A binder for this site on YxiS, a protein from Bacillales, faces a mixed chemical problem. The largely helical surface sets greasy leucine, valine, methionine and phenylalanine side chains beside charged ones, mostly acidic. Covering the greasy groups is generally favorable, but stripping water from a charge is costly unless it finds a new partner.

The target sequence is: MSRKDIEEQIIRDYERDEHMMILVFAQWCVNHDLDPHEVYLRAYPQQAANPALQQAITLTVSKDESDEILDDTLLGVLSLFGNEELAFVVTEEMQNRKKN

The starting binder, a nanobody, is: QVQLVESGGGLVQPGGSLRLSCAASGFRIDDPDVSLLGWFRQAPGQGLEAVAAIFTDGGRTYYADSVKGRFTISRDNSKNTLYLQMNSLRAEDTAVYYCAALRIVSRTKAVLTFYWGQGTLVTVSS

The predicted pose of the binder on its target:
Amino acid sequence: MSRKDIEEQIIRDYERDEHMMILVFAQWCVNHDLDPHEVYLRAYPQQAANPALQQAITLTVSKDESDEILDDTLLGVLSLFGNEELAFVVTEEMQNRKKN
Amino acid sequence: QVQLVESGGGLVQPGGSLRLSCAASGFRIDDPDVSLLGWFRQAPGQGLEAVAAIFTDGGRTYYADSVKGRFTISRDNSKNTLYLQMNSLRAEDTAVYYCAALRIVSRTKAVLTFYWGQGTLVTVSS
């Protein structure tokens, strides 16, 4: 296995882990009656089509079928991936919910 | 039935070390549906912070920047136990530490279940 093959394997493994993070995010949105696509687009306005997000959305279940995903759990998972843009938008949604 | 129990917390001086354990019962941490095993912490008056995680497909580990090089996450499947080795402890590491597991059951849909422990207190003080 070449050095390039090893590097490509590392990238694929990271993308797989990132897809799990996106699934957690999408289900959190559904649990709070938010559209994951709209929330994600606020963080990444140049990414009108994201296949990983679209796939994650198709896998979500209704909030009645889902276990609770705590706000801090989602923020923690996003921080492990250094996803500051999405964490900021999610934080805004959490604050808007508490403002009332 | 499902339970995660943390242990190994306590009072330690700056620069010291502690090893946290998280014993699982009611499920196997090596179950193919268990997708993530992790440690989170909460300092007084703060939100929950992710510390370290094992992504079980491939066994890759991730760490918060604040603990990289000082903390090591590991597991022993035969003991059904997750560990956090904490070295070079600092006052800012003072927190309640929680272990967590994410189980994902996927067919046409993916159902996510998070399991949480009750926490163990780590105090780093002179």

Every structure and binding change here comes from computation, not from experiment. Residues are numbered sequentially along each chain rather than by an antibody scheme. Each mutant edits the running best, which is initially the starting nanobody.

Problem: True or false: compared with the running best, L36I+R60Y changes predicted binding very little.

Solution: False; predicted binding deteriorates sharply. Before the edits, L36 in CDR1 rests against target M20, while R60 in CDR2 forms salt bridges with target D13 and D17. The mutant cannot be placed reliably on the target. Losing the positive charge may hurt, as may branching closer to the backbone at position 36, but the effects cannot be separated.

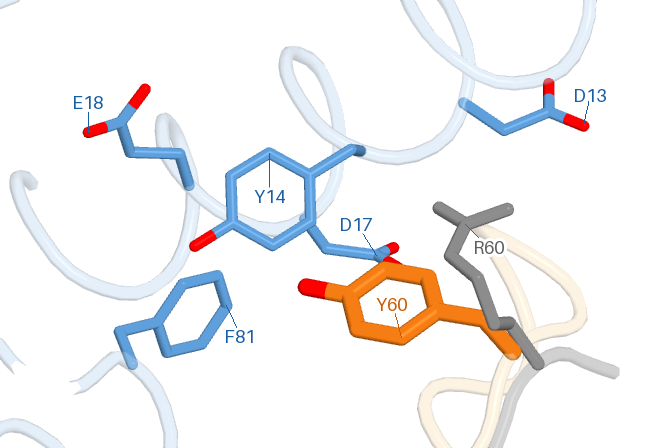
R60Y, overlaid on the earlier pose near target D13, Y14 and D17, with the old side chain gray, the new one orange and target residues blue. In every panel, a dashed line is a polar contact in that particular model; the text goes by what most predictions agree on, which may be fewer bonds.

Problem: Does the I104N mutant still hold onto the target as well as before?

Solution: No, it is predicted to hold on far less well. I104 in CDR3 lies against target L23, and with asparagine no dependable binding arrangement emerges. A polar amide is probably a poor partner for that leucine.

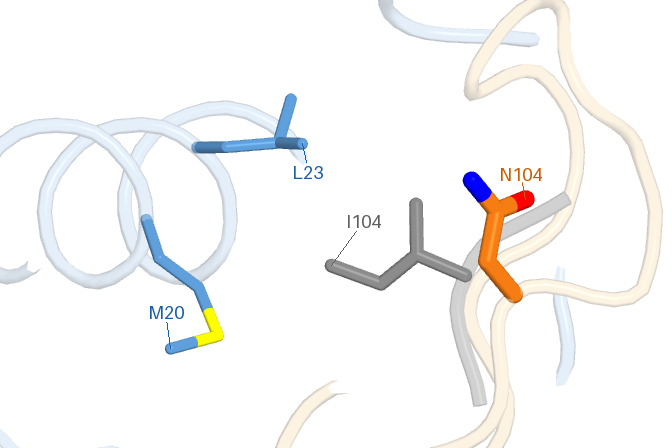
I104N, overlaid on the earlier pose beside target M20 and L23.

Problem: Does R60K make this nanobody a weaker binder?

Solution: No, predicted binding is essentially unchanged. Lysine gives up arginine's salt bridges and only grazes target Y14 and D17. Those bridges therefore seem dispensable, at least while the position stays positive. The running best keeps arginine.

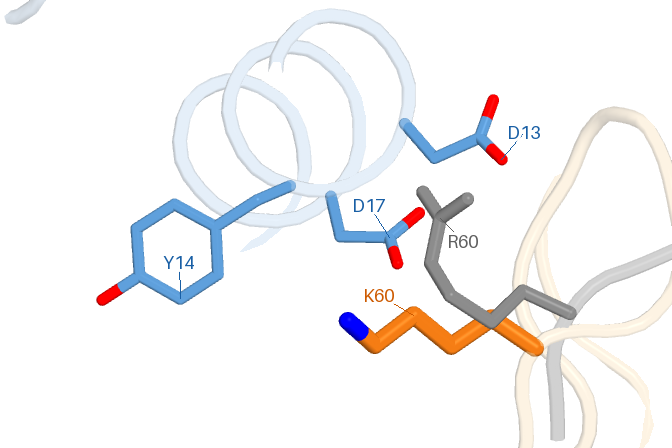
R60K with target D13, Y14 and D17.

Problem: True or false: S106Y makes very little difference to predicted binding.

Solution: False; computed binding improves. S106 in CDR3 hardly reaches target L59, whereas tyrosine settles against target L23, plausibly covering more greasy surface with its ring. Contacts also shift elsewhere: binder F114 picks up target V77, while binder L48 loses its backbone hydrogen bond to target D72. S106Y is carried forward.

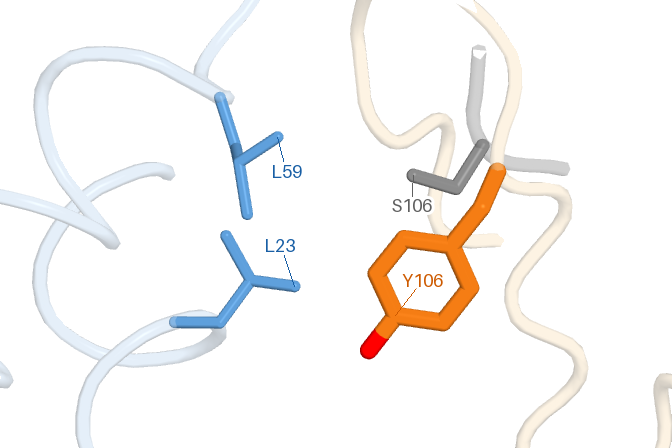
S106Y with target L23 and L59.

Problem: Does the T108G+V111K mutant grip the target as well as the running best does?

Solution: Yes, and it is predicted to grip even better. In CDR3, position 108 only brushes target L59 before and after. V111 skims target V61, but lysine forms a salt bridge with target D67 and a hydrogen bond to the backbone of target E65. Binder L48 also regains its hydrogen bond. The new charge pair is an appealing explanation, though neither edit is tested alone. Both are carried forward.

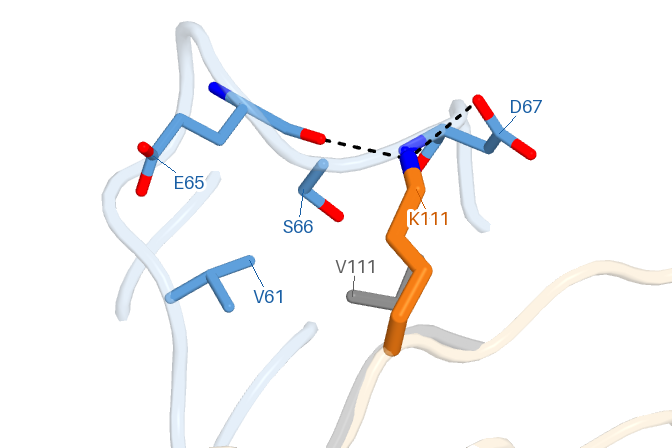
V111K with target V61, E65, S66 and D67.

Problem: Does L102F weaken binding to the target?

Solution: Yes, modelled binding is weaker. L102 in CDR3 sits against target M20, but phenylalanine meets target V77 instead, and framework contacts with target D72, T73 and G76 are lost or rearranged. The larger ring may disturb how the nanobody sits, so leucine stays.

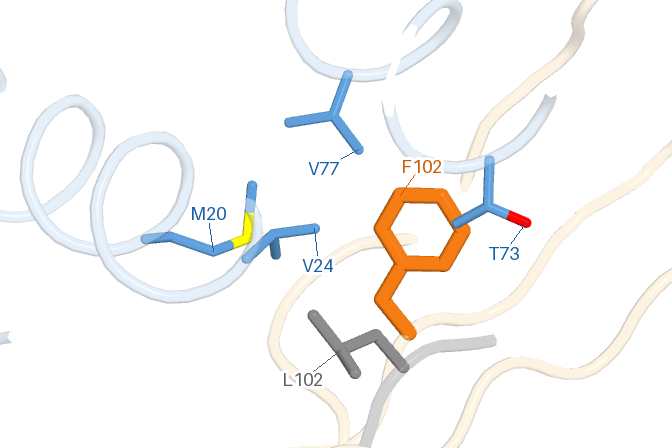
L102F with target M20, V24, T73 and V77.

Problem: True or false: D57S+A110R leaves predicted binding close to that of the running best.

Solution: False; predicted binding falls steeply, and no trustworthy complex emerges. D57 in CDR2 normally pairs with the charge of target R16. A110 in CDR3 tucks against target L23 and shares a backbone-to-backbone hydrogen bond with target L59. Arginine may be too bulky for so close an approach, but removing the aspartate could contribute too.

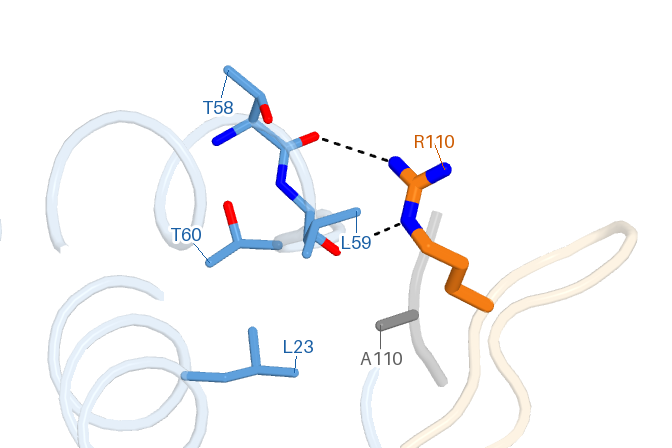
A110R with target L23, T58, L59 and T60.

Problem: Does the Y106D mutant hold onto the target as well as before?

Solution: No, its predicted hold is weaker. In the running best, Y106 touches target L23 and L59 only lightly, and aspartate keeps just a faint contact with the latter. So small a change in contacts explains little, although a negative charge beside leucines is probably unwelcome. Tyrosine stays.

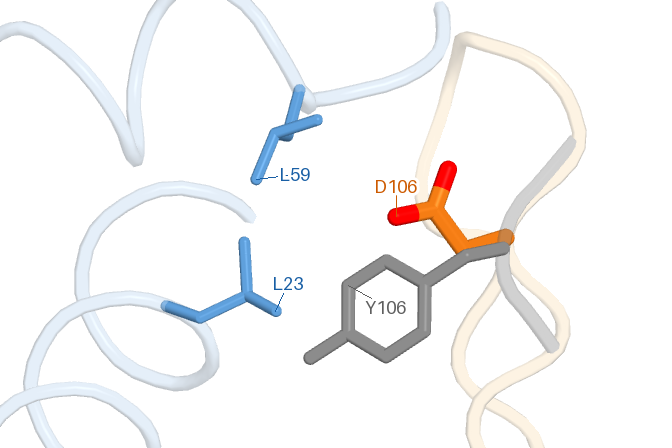
Y106D with target L23 and L59.

Problem: Does L36F make the nanobody a weaker binder?

Solution: No, computed binding is about the same. Phenylalanine keeps leucine's contact with target M20 and adds target V77, while binder R60 loses a hydrogen bond to the backbone of target D13. This CDR1 position appears to have room for a ring without profiting from it, and the edit is not kept.

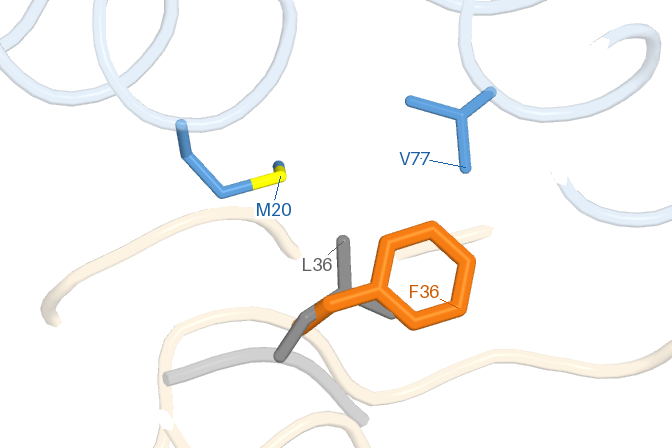
L36F with target M20 and V77.

Problem: True or false: S35G changes predicted binding very little.

Solution: True; the prediction hardly moves. S35 in CDR1 leans on target M20, which glycine scarcely reaches. Binder L36 also loses that methionine, but binder I104 picks it up, perhaps compensating. Serine stays.

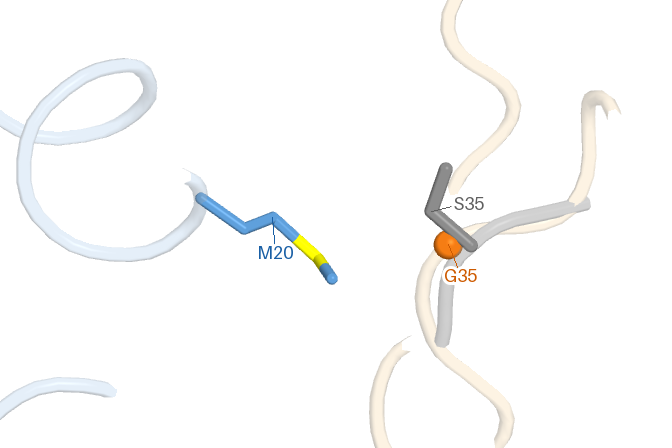
S35G with target M20.

Problem: Does the I104D mutant keep as good a hold on the target?

Solution: No, its predicted hold is much weaker. Isoleucine's contact with target L23 gives way to a complex too uncertain to interpret. Both asparagine and aspartate fare badly here, which suggests that the trouble is the loss of a hydrophobic side chain, with or without added charge.

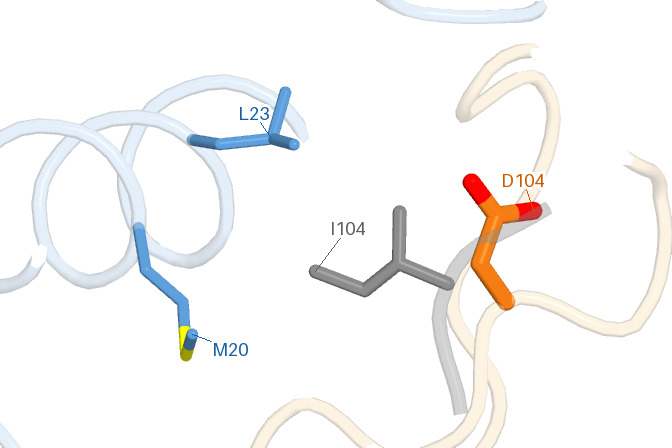
I104D, overlaid on the earlier pose beside target M20 and L23.

Problem: Does D57E+R60K weaken binding?

Solution: No, predicted binding stays about level. In CDR2, E57 still lies against target R16, but a hydrogen bond from its backbone replaces the salt bridge. K60 loses the bridges to target D13 and D17, merely brushing the latter. With both charges preserved, their exact pairing seems to matter little. Neither edit is kept.

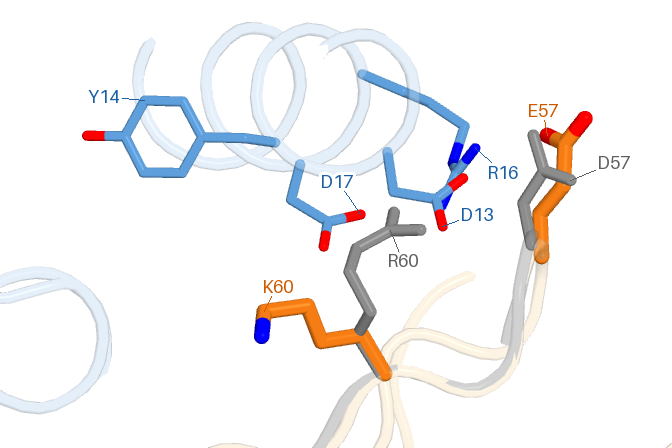
D57E+R60K with target D13, Y14, R16 and D17.

Problem: True or false: Y62V+F114M has very little effect on predicted binding.

Solution: False; modelled binding deteriorates. Y62 in CDR2 hydrogen-bonds to target D17 and lies against target L80 and F81, while valine retains only the leucine contact. F114 in CDR3 covers target V24, I69 and T73, while methionine retains only the threonine. Binder R60 also lets go of target D13. Either ring, or both, could be what the mutant misses.

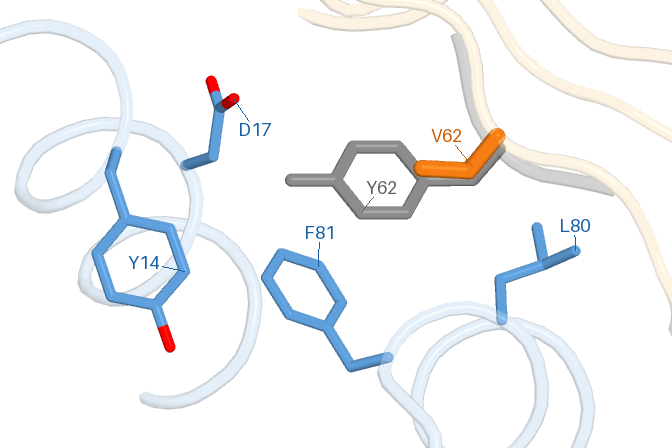
Y62V with target Y14, D17, L80 and F81.

Problem: Does the A110I mutant still hold on as well as the running best?

Solution: No, it is predicted to hold on far less well. The nanobody shifts on the target, and position 110 trades target L23 and the backbone hydrogen bond with target L59 for a contact with target Y14. Isoleucine is hydrophobic like alanine, so bulk is the likelier cause, which also fits the mutant containing A110R.

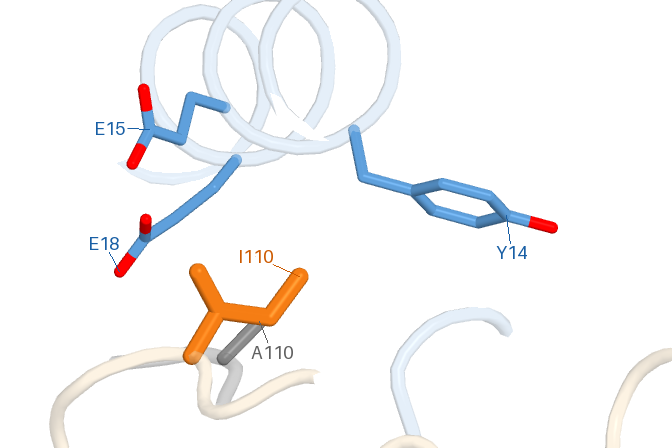
A110I near target Y14, E15 and E18, with the old binder overlaid on the new pose.

Problem: Does F55V make this nanobody a weaker binder?

Solution: No, it is predicted to be a stronger one. In the running best, F55 in CDR2 contacts target D17 and M20. Valine keeps these and adds target F81, which binder L36 now reaches too. The smaller side chain may let the surfaces nest more closely. F55V is carried forward.

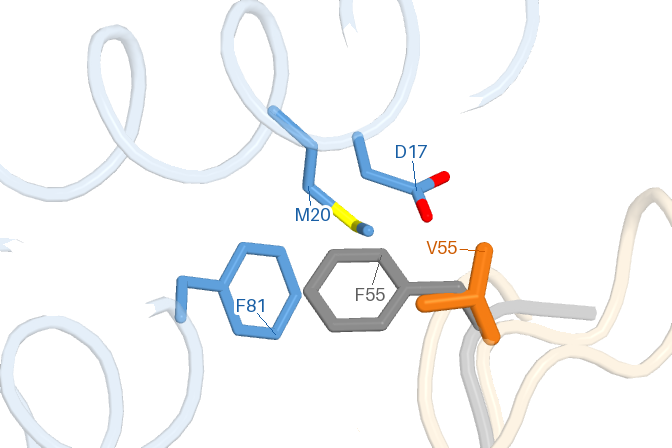
F55V with target D17, M20 and F81.

Problem: True or false: K109R changes predicted binding very little.

Solution: True; computed binding is much the same. At this CDR3 position, lysine and arginine both hydrogen-bond to the backbone of target T58 and lie along target L59 and V61. Either long, positive side chain seems to serve, and lysine stays.

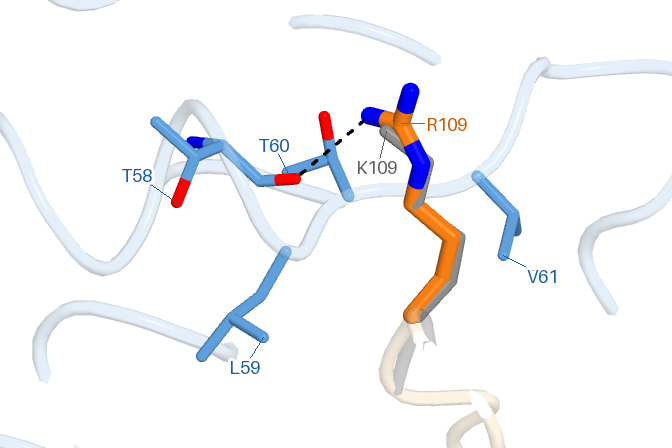
K109R with target T58, L59, T60 and V61.

Problem: Does the L112P mutant still hold onto the target as well as before?

Solution: No, its predicted hold is far weaker. L112 in CDR3 nestles against target L23 and V24, and the proline mutant finds no reliable placement. Proline shortens the hydrophobic reach, removes a backbone hydrogen bond donor and constrains the loop, any of which might be responsible.

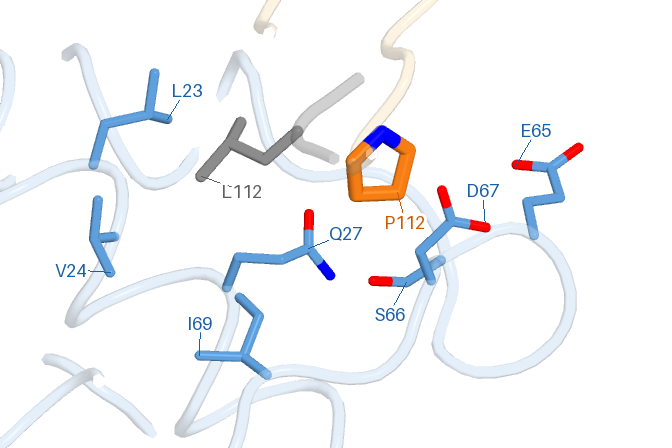
L112P, overlaid on the earlier pose near target L23, V24, Q27 and I69.

The best design overall carries F55V+S106Y+T108G+V111K and is predicted to bind far better than the starting nanobody. Its sequence is: QVQLVESGGGLVQPGGSLRLSCAASGFRIDDPDVSLLGWFRQAPGQGLEAVAAIVTDGGRTYYADSVKGRFTISRDNSKNTLYLQMNSLRAEDTAVYYCAALRIVYRGKAKLTFYWGQGTLVTVSS

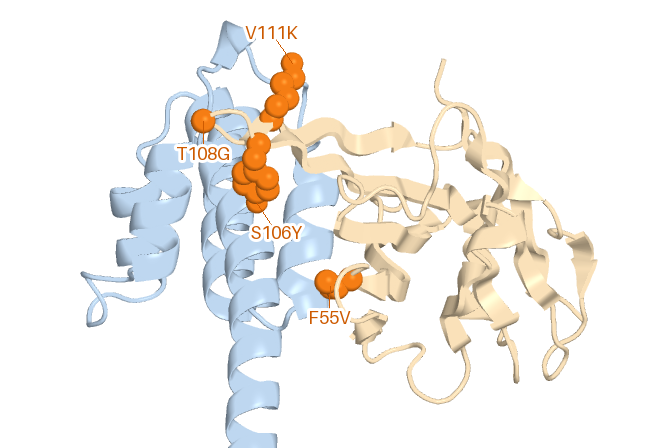
The final complex, with the target pale blue, the binder pale orange and the side chains that differ from the start as orange spheres.

What does YxiS want from a binder? The predictions favor well-fitted hydrophobic side chains over its helices. Binder L36, V55 and L102 gather around target M20, while binder I104, A110 and L112 cover target L23. The binder's rings at 62, 106 and 114 extend this coverage, and its framework residues F40, L48, A50 and W116 meet the target from D72 to L80.

Around that core, the favored design offers polar partners: a long, positive side chain at 109 for the target's backbone, K111 and T113 for target D67, and complementary charges at 57 and 60, where the exact side chain seems flexible. The predictions argue against asparagine or aspartate at 104, aspartate at 106, bulk at 110, proline at 112, and giving up the rings at 62 and 114 together. They also favor fit over size, preferring leucine at 102 and valine at 55 to the larger phenylalanine.